User: How does a nanobody grip a site where greasy side chains lie among charged ones, covering the first without leaving the second short of partners? The target is an ArsR family transcriptional regulator from Candidatus Lokiarchaeota.

Target sequence: MAKLKKWNSIPVENEIISILVKNRGEMLTSDLLRQLSNKYQDFTRTDLDQALFKLEVRSFIFVVSIKKDVSKVEINPRGNFSHQIMAEIRKFTH

Starting nanobody: QVQLVESGGGLVQAEGSLRLSCLVSGDGFSRYSIGWYRQAPGKQREFVARILSFDRLNYADSVRGRFTISKDNSKKTLYLQMGSLQPEDTAVYYCRLFSRRDYWGQGTQVTVSS

This is the structural model for those sequences.
């Protein structure tokens, strides 16, 4: 508890991209929320939705509705990522 | 393949209203976010609004409170109700399906006269 960081002190959009890359470019919103909530104090679904919106508008990700309140987040392999991130993306895209 | 066709643009006086439509052919309408962008002459294309579901929608700050995004899944049609229009809203309006292929429509012109 005392070692958890507040999420608003870090760029959570970059954290989401890192998590997606480590999971072969896709993850359910429920799993993303769980990982971020376990790592950061007071991180909520509303915070996740706002971060995903920012990434989606910038064309870094796609959000695909699976069912009510459950979506899949997919990395956009054509996004304007850094060289290091692009190298990781190529490992799970053809 | 998915095609997006915008309609409803036109010339309107300041403080007026317009309703834009975007008809989507093909798959994916209800599964992906869909939204509106606009581009004024000499400017970069900018985000206006997007919707994934009735409670998952977002607006640019410049249109919040004046524009309303909605969609009809049965008709595969996205709407933008634009109210309190100002000359600064003059632009070509494009609809975009936020899918892996990232589909865009051809655009519809909105011109707001003073």

Advisor: It has to match both shape and polarity. Here the target's helical F53 and V57 flank acidic E56, while its strands present F62 and V64 near E74. All structures and outcomes are computed, with each change judged from a predicted interface and nothing measured. Numbering runs sequentially along each chain, without an antibody scheme.

User: In the binder's CDR3, S99 grazes target F62 and R101 grazes target R78. Could S99N with R101D weaken the interaction?

Advisor: Unlikely; the pair is predicted to strengthen it, and this becomes the working design. N99 still grazes F62, and D101 has no steady partner. The pose shifts: binder F47 leaves target F53 and V57, while binder L52 settles against target F53 and E56. Removing a positive charge near R78 may help, but neither replacement is isolated.

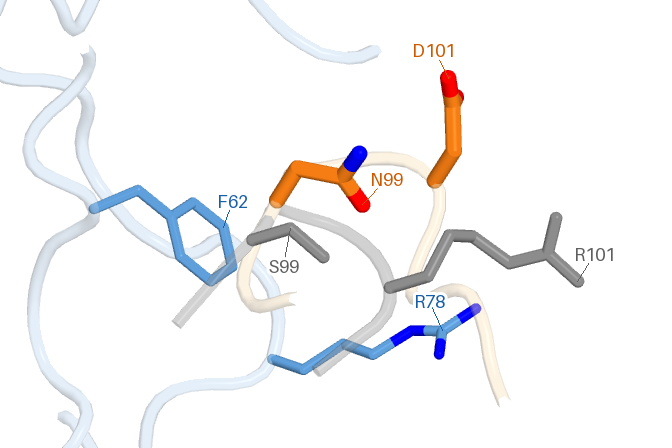
S99N and R101D near target F62 and R78, with old side chains gray, new ones orange and target residues blue. These views use one predicted model apiece and draw its polar contacts as dashes; the discussion ignores those that don't recur across predictions.

User: Binder Y32 rests on target V64, and binder F98 on target F62. Binder R56 lies against target F53 and hydrogen-bonds to the target's D49 backbone. Claim: the Y32F, R56Y, F98W variant is a better binder. Agree or disagree?

Advisor: Disagree; predicted binding is far worse, with no reliable placement. Losing arginine's hydrogen bond or fitting in a bulkier tryptophan could each be responsible.

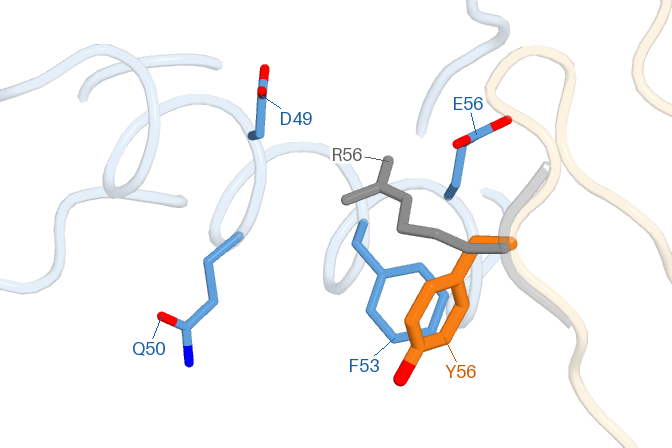
R56Y overlaid on the working design's pose, with target D49, Q50, F53 and E56.

User: In CDR2, binder S53 hydrogen-bonds to target E56 through both backbone and side chain, and touches target V63. Describe how S53R binds when combined with R56F, which replaces the arginine beside target D49 and F53.

Advisor: It is predicted to bind far more weakly, and its position is uncertain. Arginine may be too long for serine's niche, and phenylalanine's ring cannot donate the hydrogen bond to D49.

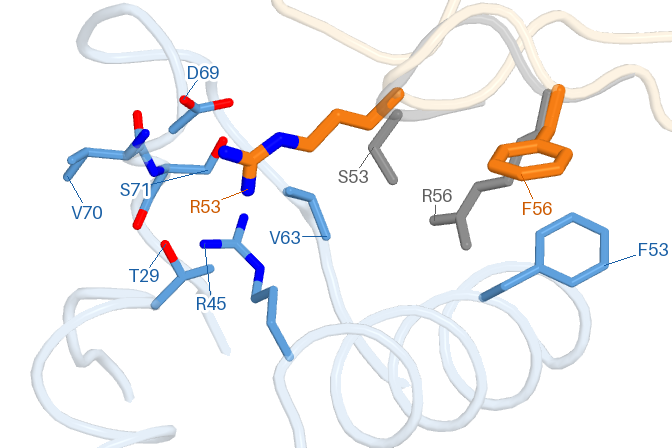
S53R and R56F overlaid on the working design's pose, with target residues including R45, F53 and V63.

User: Could S53T alone, at that serine beside target E56 and V63, weaken the interaction?

Advisor: Yes, it likely weakens it. Threonine keeps a hydrogen bond to E56 and the V63 contact, but its backbone bond to E56 disappears. The added methyl probably disturbs a close fit.

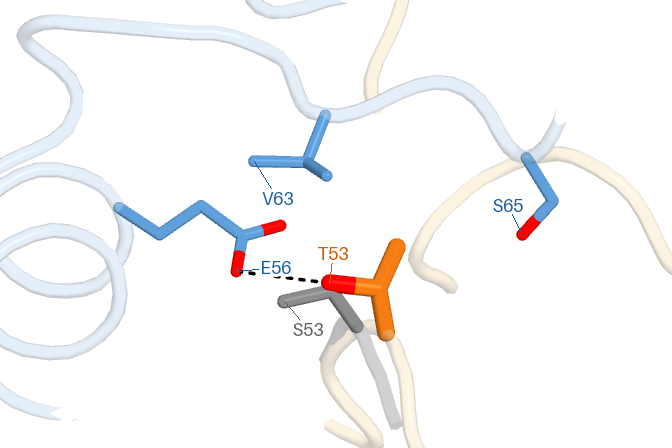
S53T with target E56, V63 and S65.

User: Binder F98 and R100 both lean on target F62. R100 also forms a salt bridge with target E74 and bonds to the target's G25 backbone. Claim: F98N with R100G makes a better binder. Agree or disagree?

Advisor: Disagree; it is expected to bind far worse, and no dependable pose emerges. Together the replacements probably strip cover from F62 and deprive E74 of its countercharge.

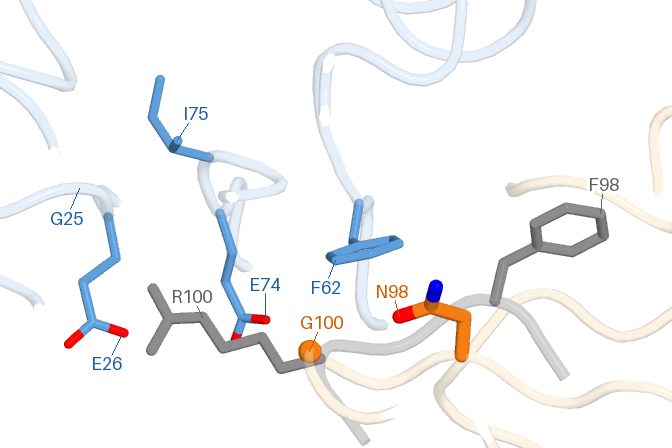
R100G and F98N with target G25, E26, F62, E74 and I75.

User: Describe how R100I binds, changing only the arginine that reaches target F62, E74 and G25.

Advisor: Far more weakly, by prediction, with no convincing placement. Isoleucine offers hydrocarbon but lacks arginine's reach and charge. Together with the glycine variant, this suggests that the position needs a long, positive side chain.

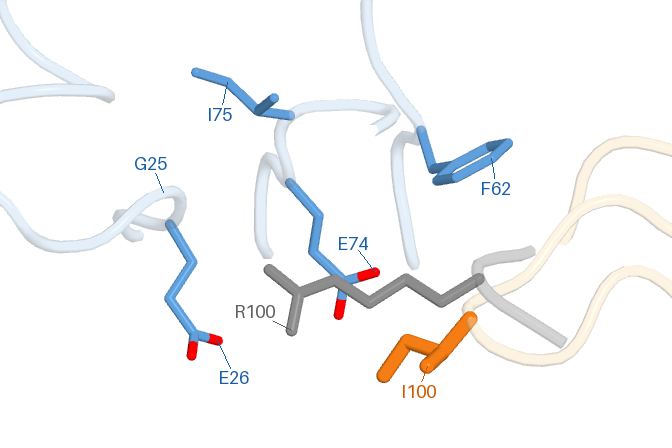
R100I overlaid on the working design's pose, with target G25, E26, F62, E74 and I75.

User: Binder Y32, F54 and F98 touch target V64, D49 and F62, respectively. Could Y32L, F54T and F98W weaken the interaction?

Advisor: Yes, they likely weaken it greatly, leaving the pose unresolved. Shrinking two aromatics while enlarging another may spoil the fit. F98W appears in both this and an earlier poor variant, but never alone.

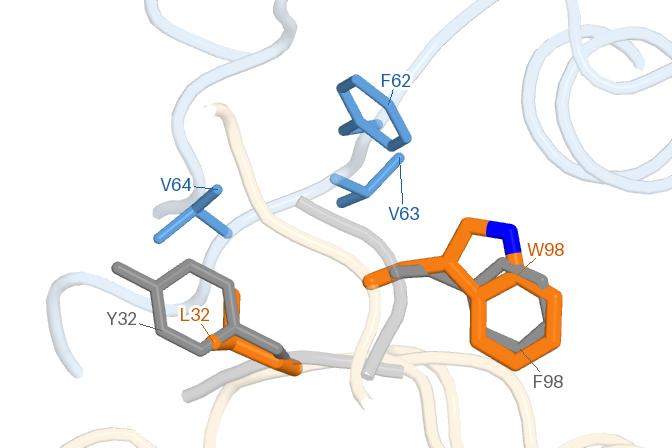
F98W and Y32L overlaid on the working design's pose, with target F62, V63 and V64.

User: Binder F29, in CDR1, has no lasting contact with the target. Claim: F29L is a better binder. Agree or disagree?

Advisor: Agree, it is predicted to bind better, and F29L joins the working design. Leucine makes no steady contact either, and binder R100 loses its bond to target G25. The contacts don't explain the gain; perhaps the loop sits more comfortably.

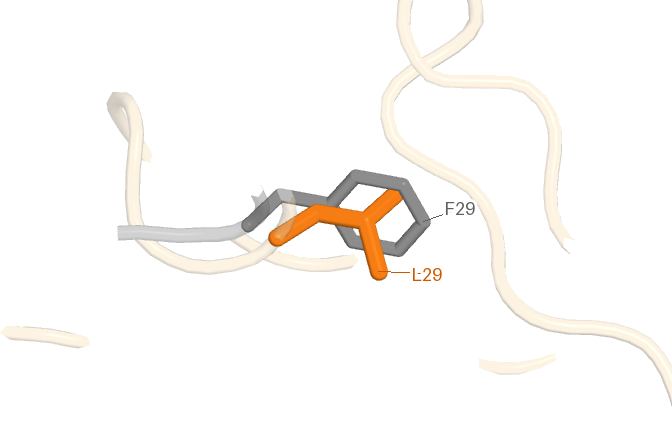
F29L, with no target residue close enough to be drawn.

User: Binder S53 still engages target E56 and V63, and binder N58 skims target V57. Describe how S53T with N58V binds.

Advisor: It binds far more weakly in the predictions. V58 still skims V57. T53 bonds to the V63 backbone but loses its own backbone bond to E56. Binder S33 also releases E56, while binder R50 gains a salt bridge to it. This rearrangement may be costly, though valine's share is unclear.

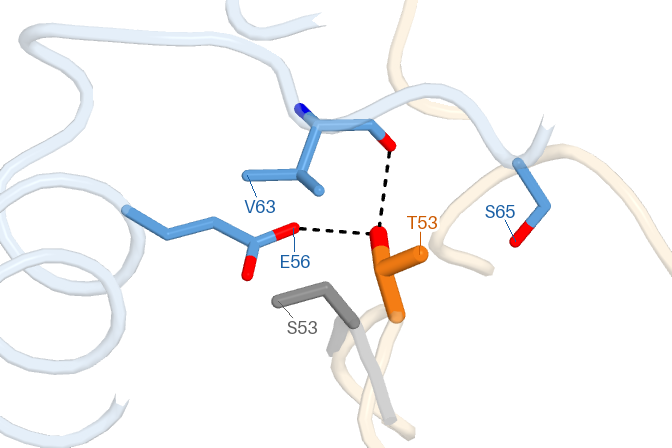
S53T with target E56, V63 and S65.

User: With L29 now present, could S53T by itself, beside target E56 and V63, weaken the interaction?

Advisor: Yes, it likely does. This time the backbone bond to E56 survives and the side-chain bond goes. Threonine seems unable to reproduce serine's full geometry.

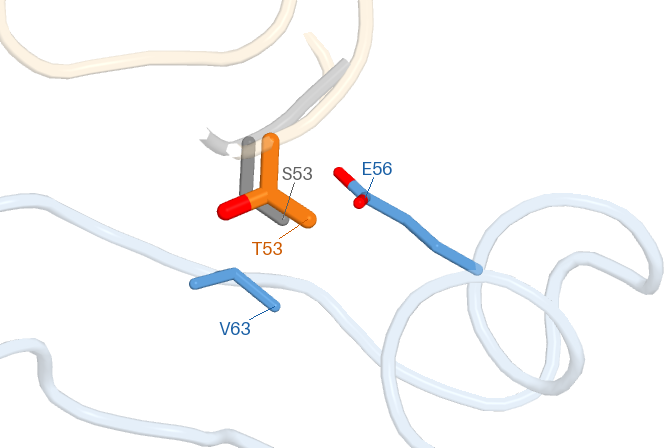
S53T with target E56 and V63.

User: Binder S33 bonds to target E56, binder R50 bonds to the target's V57 backbone, and binder L52 nestles against target F53, E56 and V57. Claim: S33D, R50Y and L52G make a better binder. Agree or disagree?

Advisor: Disagree; modelled binding is far worse, without a trustworthy pose. Aspartate would put a negative charge beside E56, and glycine would leave leucine's space empty. Either is a plausible cause, and R50Y cannot be judged separately.

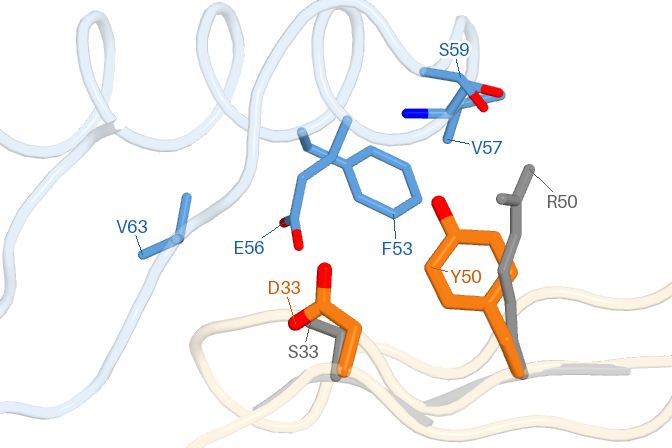
R50Y and S33D overlaid on the working design's pose, with target F53, E56, V57, S59 and V63.

User: Binder N58 brushes target V57, binder N99 brushes target F62 and R78, and binder D101 has no steady partner. Describe how N58I, N99T and D101S bind.

Advisor: The variant is expected to bind about as the working design does, and is not kept. T99 brushes F62, while I58 and S101 make no steady contact. Elsewhere, binder R50 gains a salt bridge to target E56 as binder S33 loses its bond there, so gains and losses may cancel.

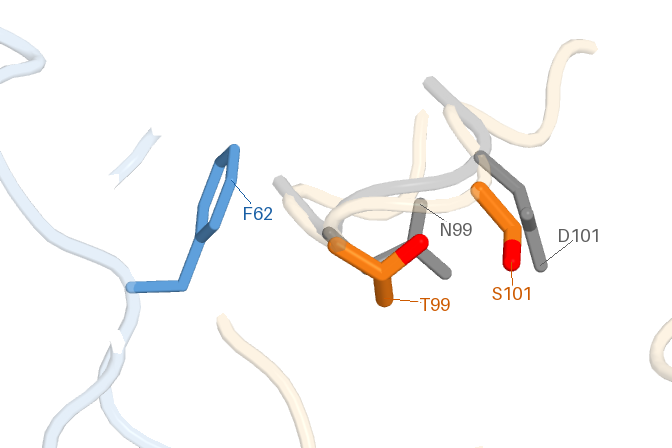
N99T and D101S near target F62.

User: Binder R50 bonds to the target's V57 backbone, while binder N58 only skims V57 and binder N99 skims target F62 and R78. Could R50S, N58V and N99Y weaken the interaction?

Advisor: Unlikely; they should strengthen it, and all three enter the working design. S50 gives up steady contact, but V58 meets target F53. Y99 spreads across target F62, V64 and E74 and hydrogen-bonds to E74, while binder D102 gains a salt bridge with target R78. Tyrosine's ring and hydroxyl plausibly suit this mixed patch, although the credit cannot be divided.

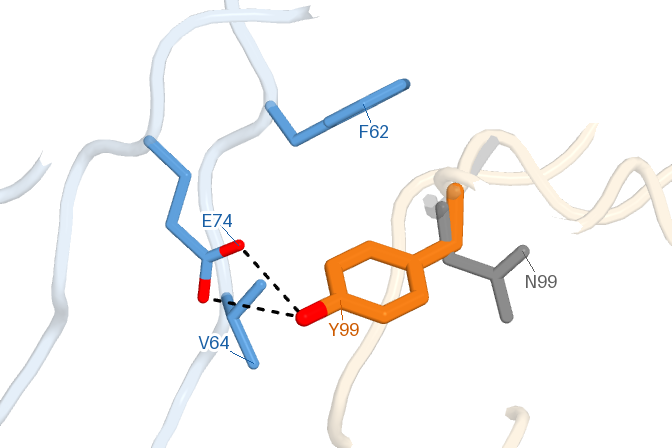
N99Y with target F62, V64 and E74.

User: Binder L52 covers target F53, E56 and V57, and binder F54 touches target D49 and V63. Claim: L52T with F54D is a better binder. Agree or disagree?

Advisor: Disagree; it is predicted to bind far worse, with no settled placement. Threonine offers less hydrophobic surface, and aspartate may be repelled by D49.

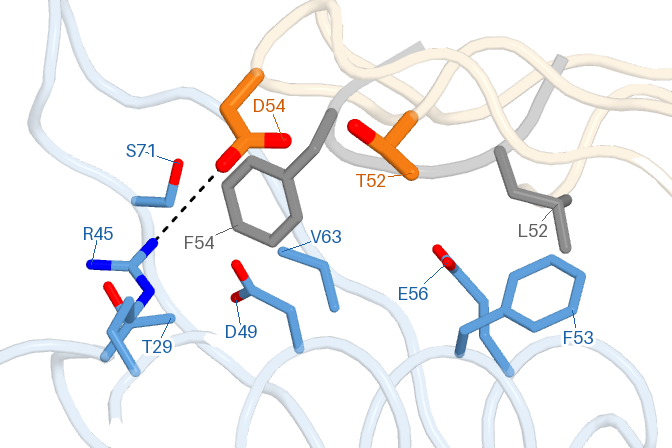
F54D and L52T with target residues including D49, F53, E56 and V63.

User: Binder S53 retains its bonds to target E56 and its contact with target V63. Describe how S53T binds in this background.

Advisor: It is predicted to bind more weakly. Threonine touches E56 and V63 but again loses the side-chain hydrogen bond. Across backgrounds, the branch seems to interfere with bonding to E56.

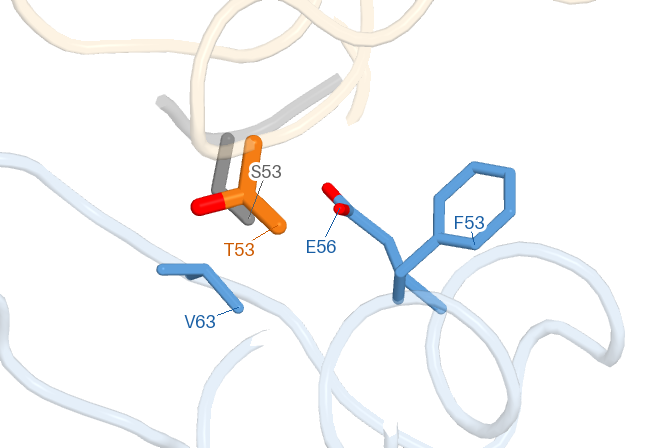
S53T with target F53, E56 and V63.

User: Binder R31, in CDR1, pairs backbone to backbone with target S65. Could R31G weaken the interaction?

Advisor: Yes, it likely weakens it greatly. The backbone bond remains, so the contacts don't account for the drop. Glycine's flexibility may make the loop harder to hold in place.

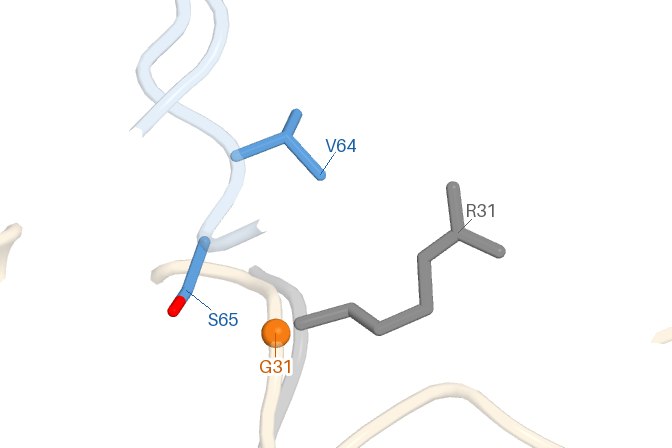
R31G with target V64 and S65.

User: Binder F98 now only grazes target F62, and binder D102 forms a salt bridge with target R78. Claim: F98I with D102G is a better binder. Agree or disagree?

Advisor: Agree, the predictions have it binding better, and both replacements are carried forward. I98 still grazes F62, and G102 has no steady contact. In the resulting design, binder D101 pairs with R78. A smaller side chain and a freer backbone may let CDR3 settle, but neither effect is isolated.

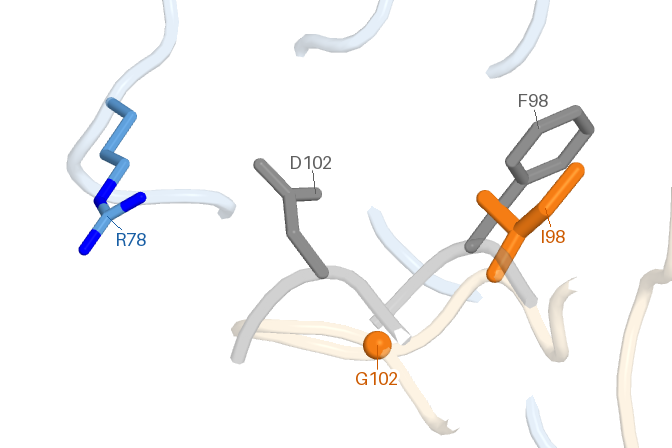
F98I and D102G near target R78.

User: Binder L52 sits against target F53, E56 and V57. Binder Y99 covers target F62, V64 and E74 and hydrogen-bonds to target K72 and E74. Describe how L52R with Y99F binds.

Advisor: Far more weakly, according to the predictions, and its pose is in doubt. Arginine brings charge into a largely hydrophobic contact, while phenylalanine lacks the hydroxyl for those bonds. Either could explain the loss.

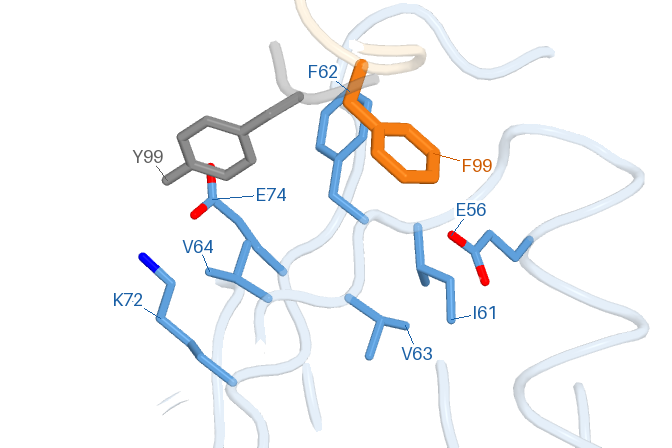
Y99F overlaid on the working design's pose, with target residues including F62, V64, K72 and E74.

User: Which design comes out best, and what does this target want?

Advisor: The best carries F29L, R50S, N58V, F98I, S99Y, R101D and D102G. Its predicted binding is far better than the start's, and its interface is modelled with confidence.

Final sequence: QVQLVESGGGLVQAEGSLRLSCLVSGDGLSRYSIGWYRQAPGKQREFVASILSFDRLVYADSVRGRFTISKDNSKKTLYLQMGSLQPEDTAVYYCRLIYRDGYWGQGTQVTVSS

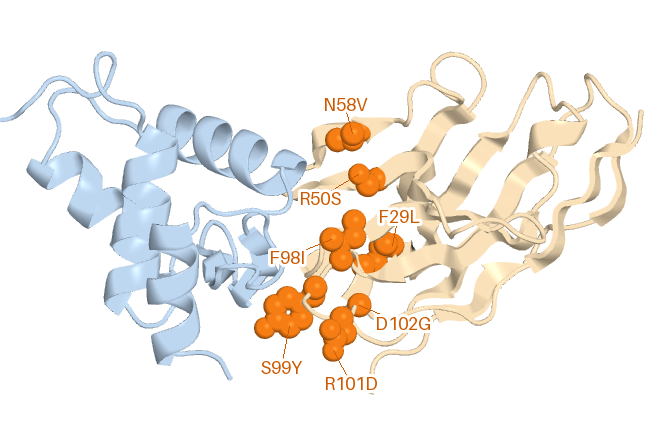
The final complex, with the target pale blue, the binder pale orange and side chains that differ from the start as orange spheres.

At the target's helix, the predictions favor hydrophobic cover for F53 and V57, supplied by binder L52 with help from V58 and R56. Binder F54 lies against target D49. Target E56 is best served by small hydrogen-bond donors, binder S33 and S53.

Along the target's strands, they favor binder R31 for backbone pairing with S65, and binder Y32 over V64. Binder Y99 covers target F62 and V64 while bonding to K72 and E74. Binder R100 supplies a long, positive partner for target E74, and binder D101 a negative one for target R78.

The clearest things to avoid, from single replacements, are threonine at binder 53, glycine at 31 and isoleucine at 100. Less certainly, since they come from combined changes, the predictions disfavor small or charged residues at binder 52, tryptophan at 98, loss of the hydroxyl at 99, and acids facing target D49 or E56.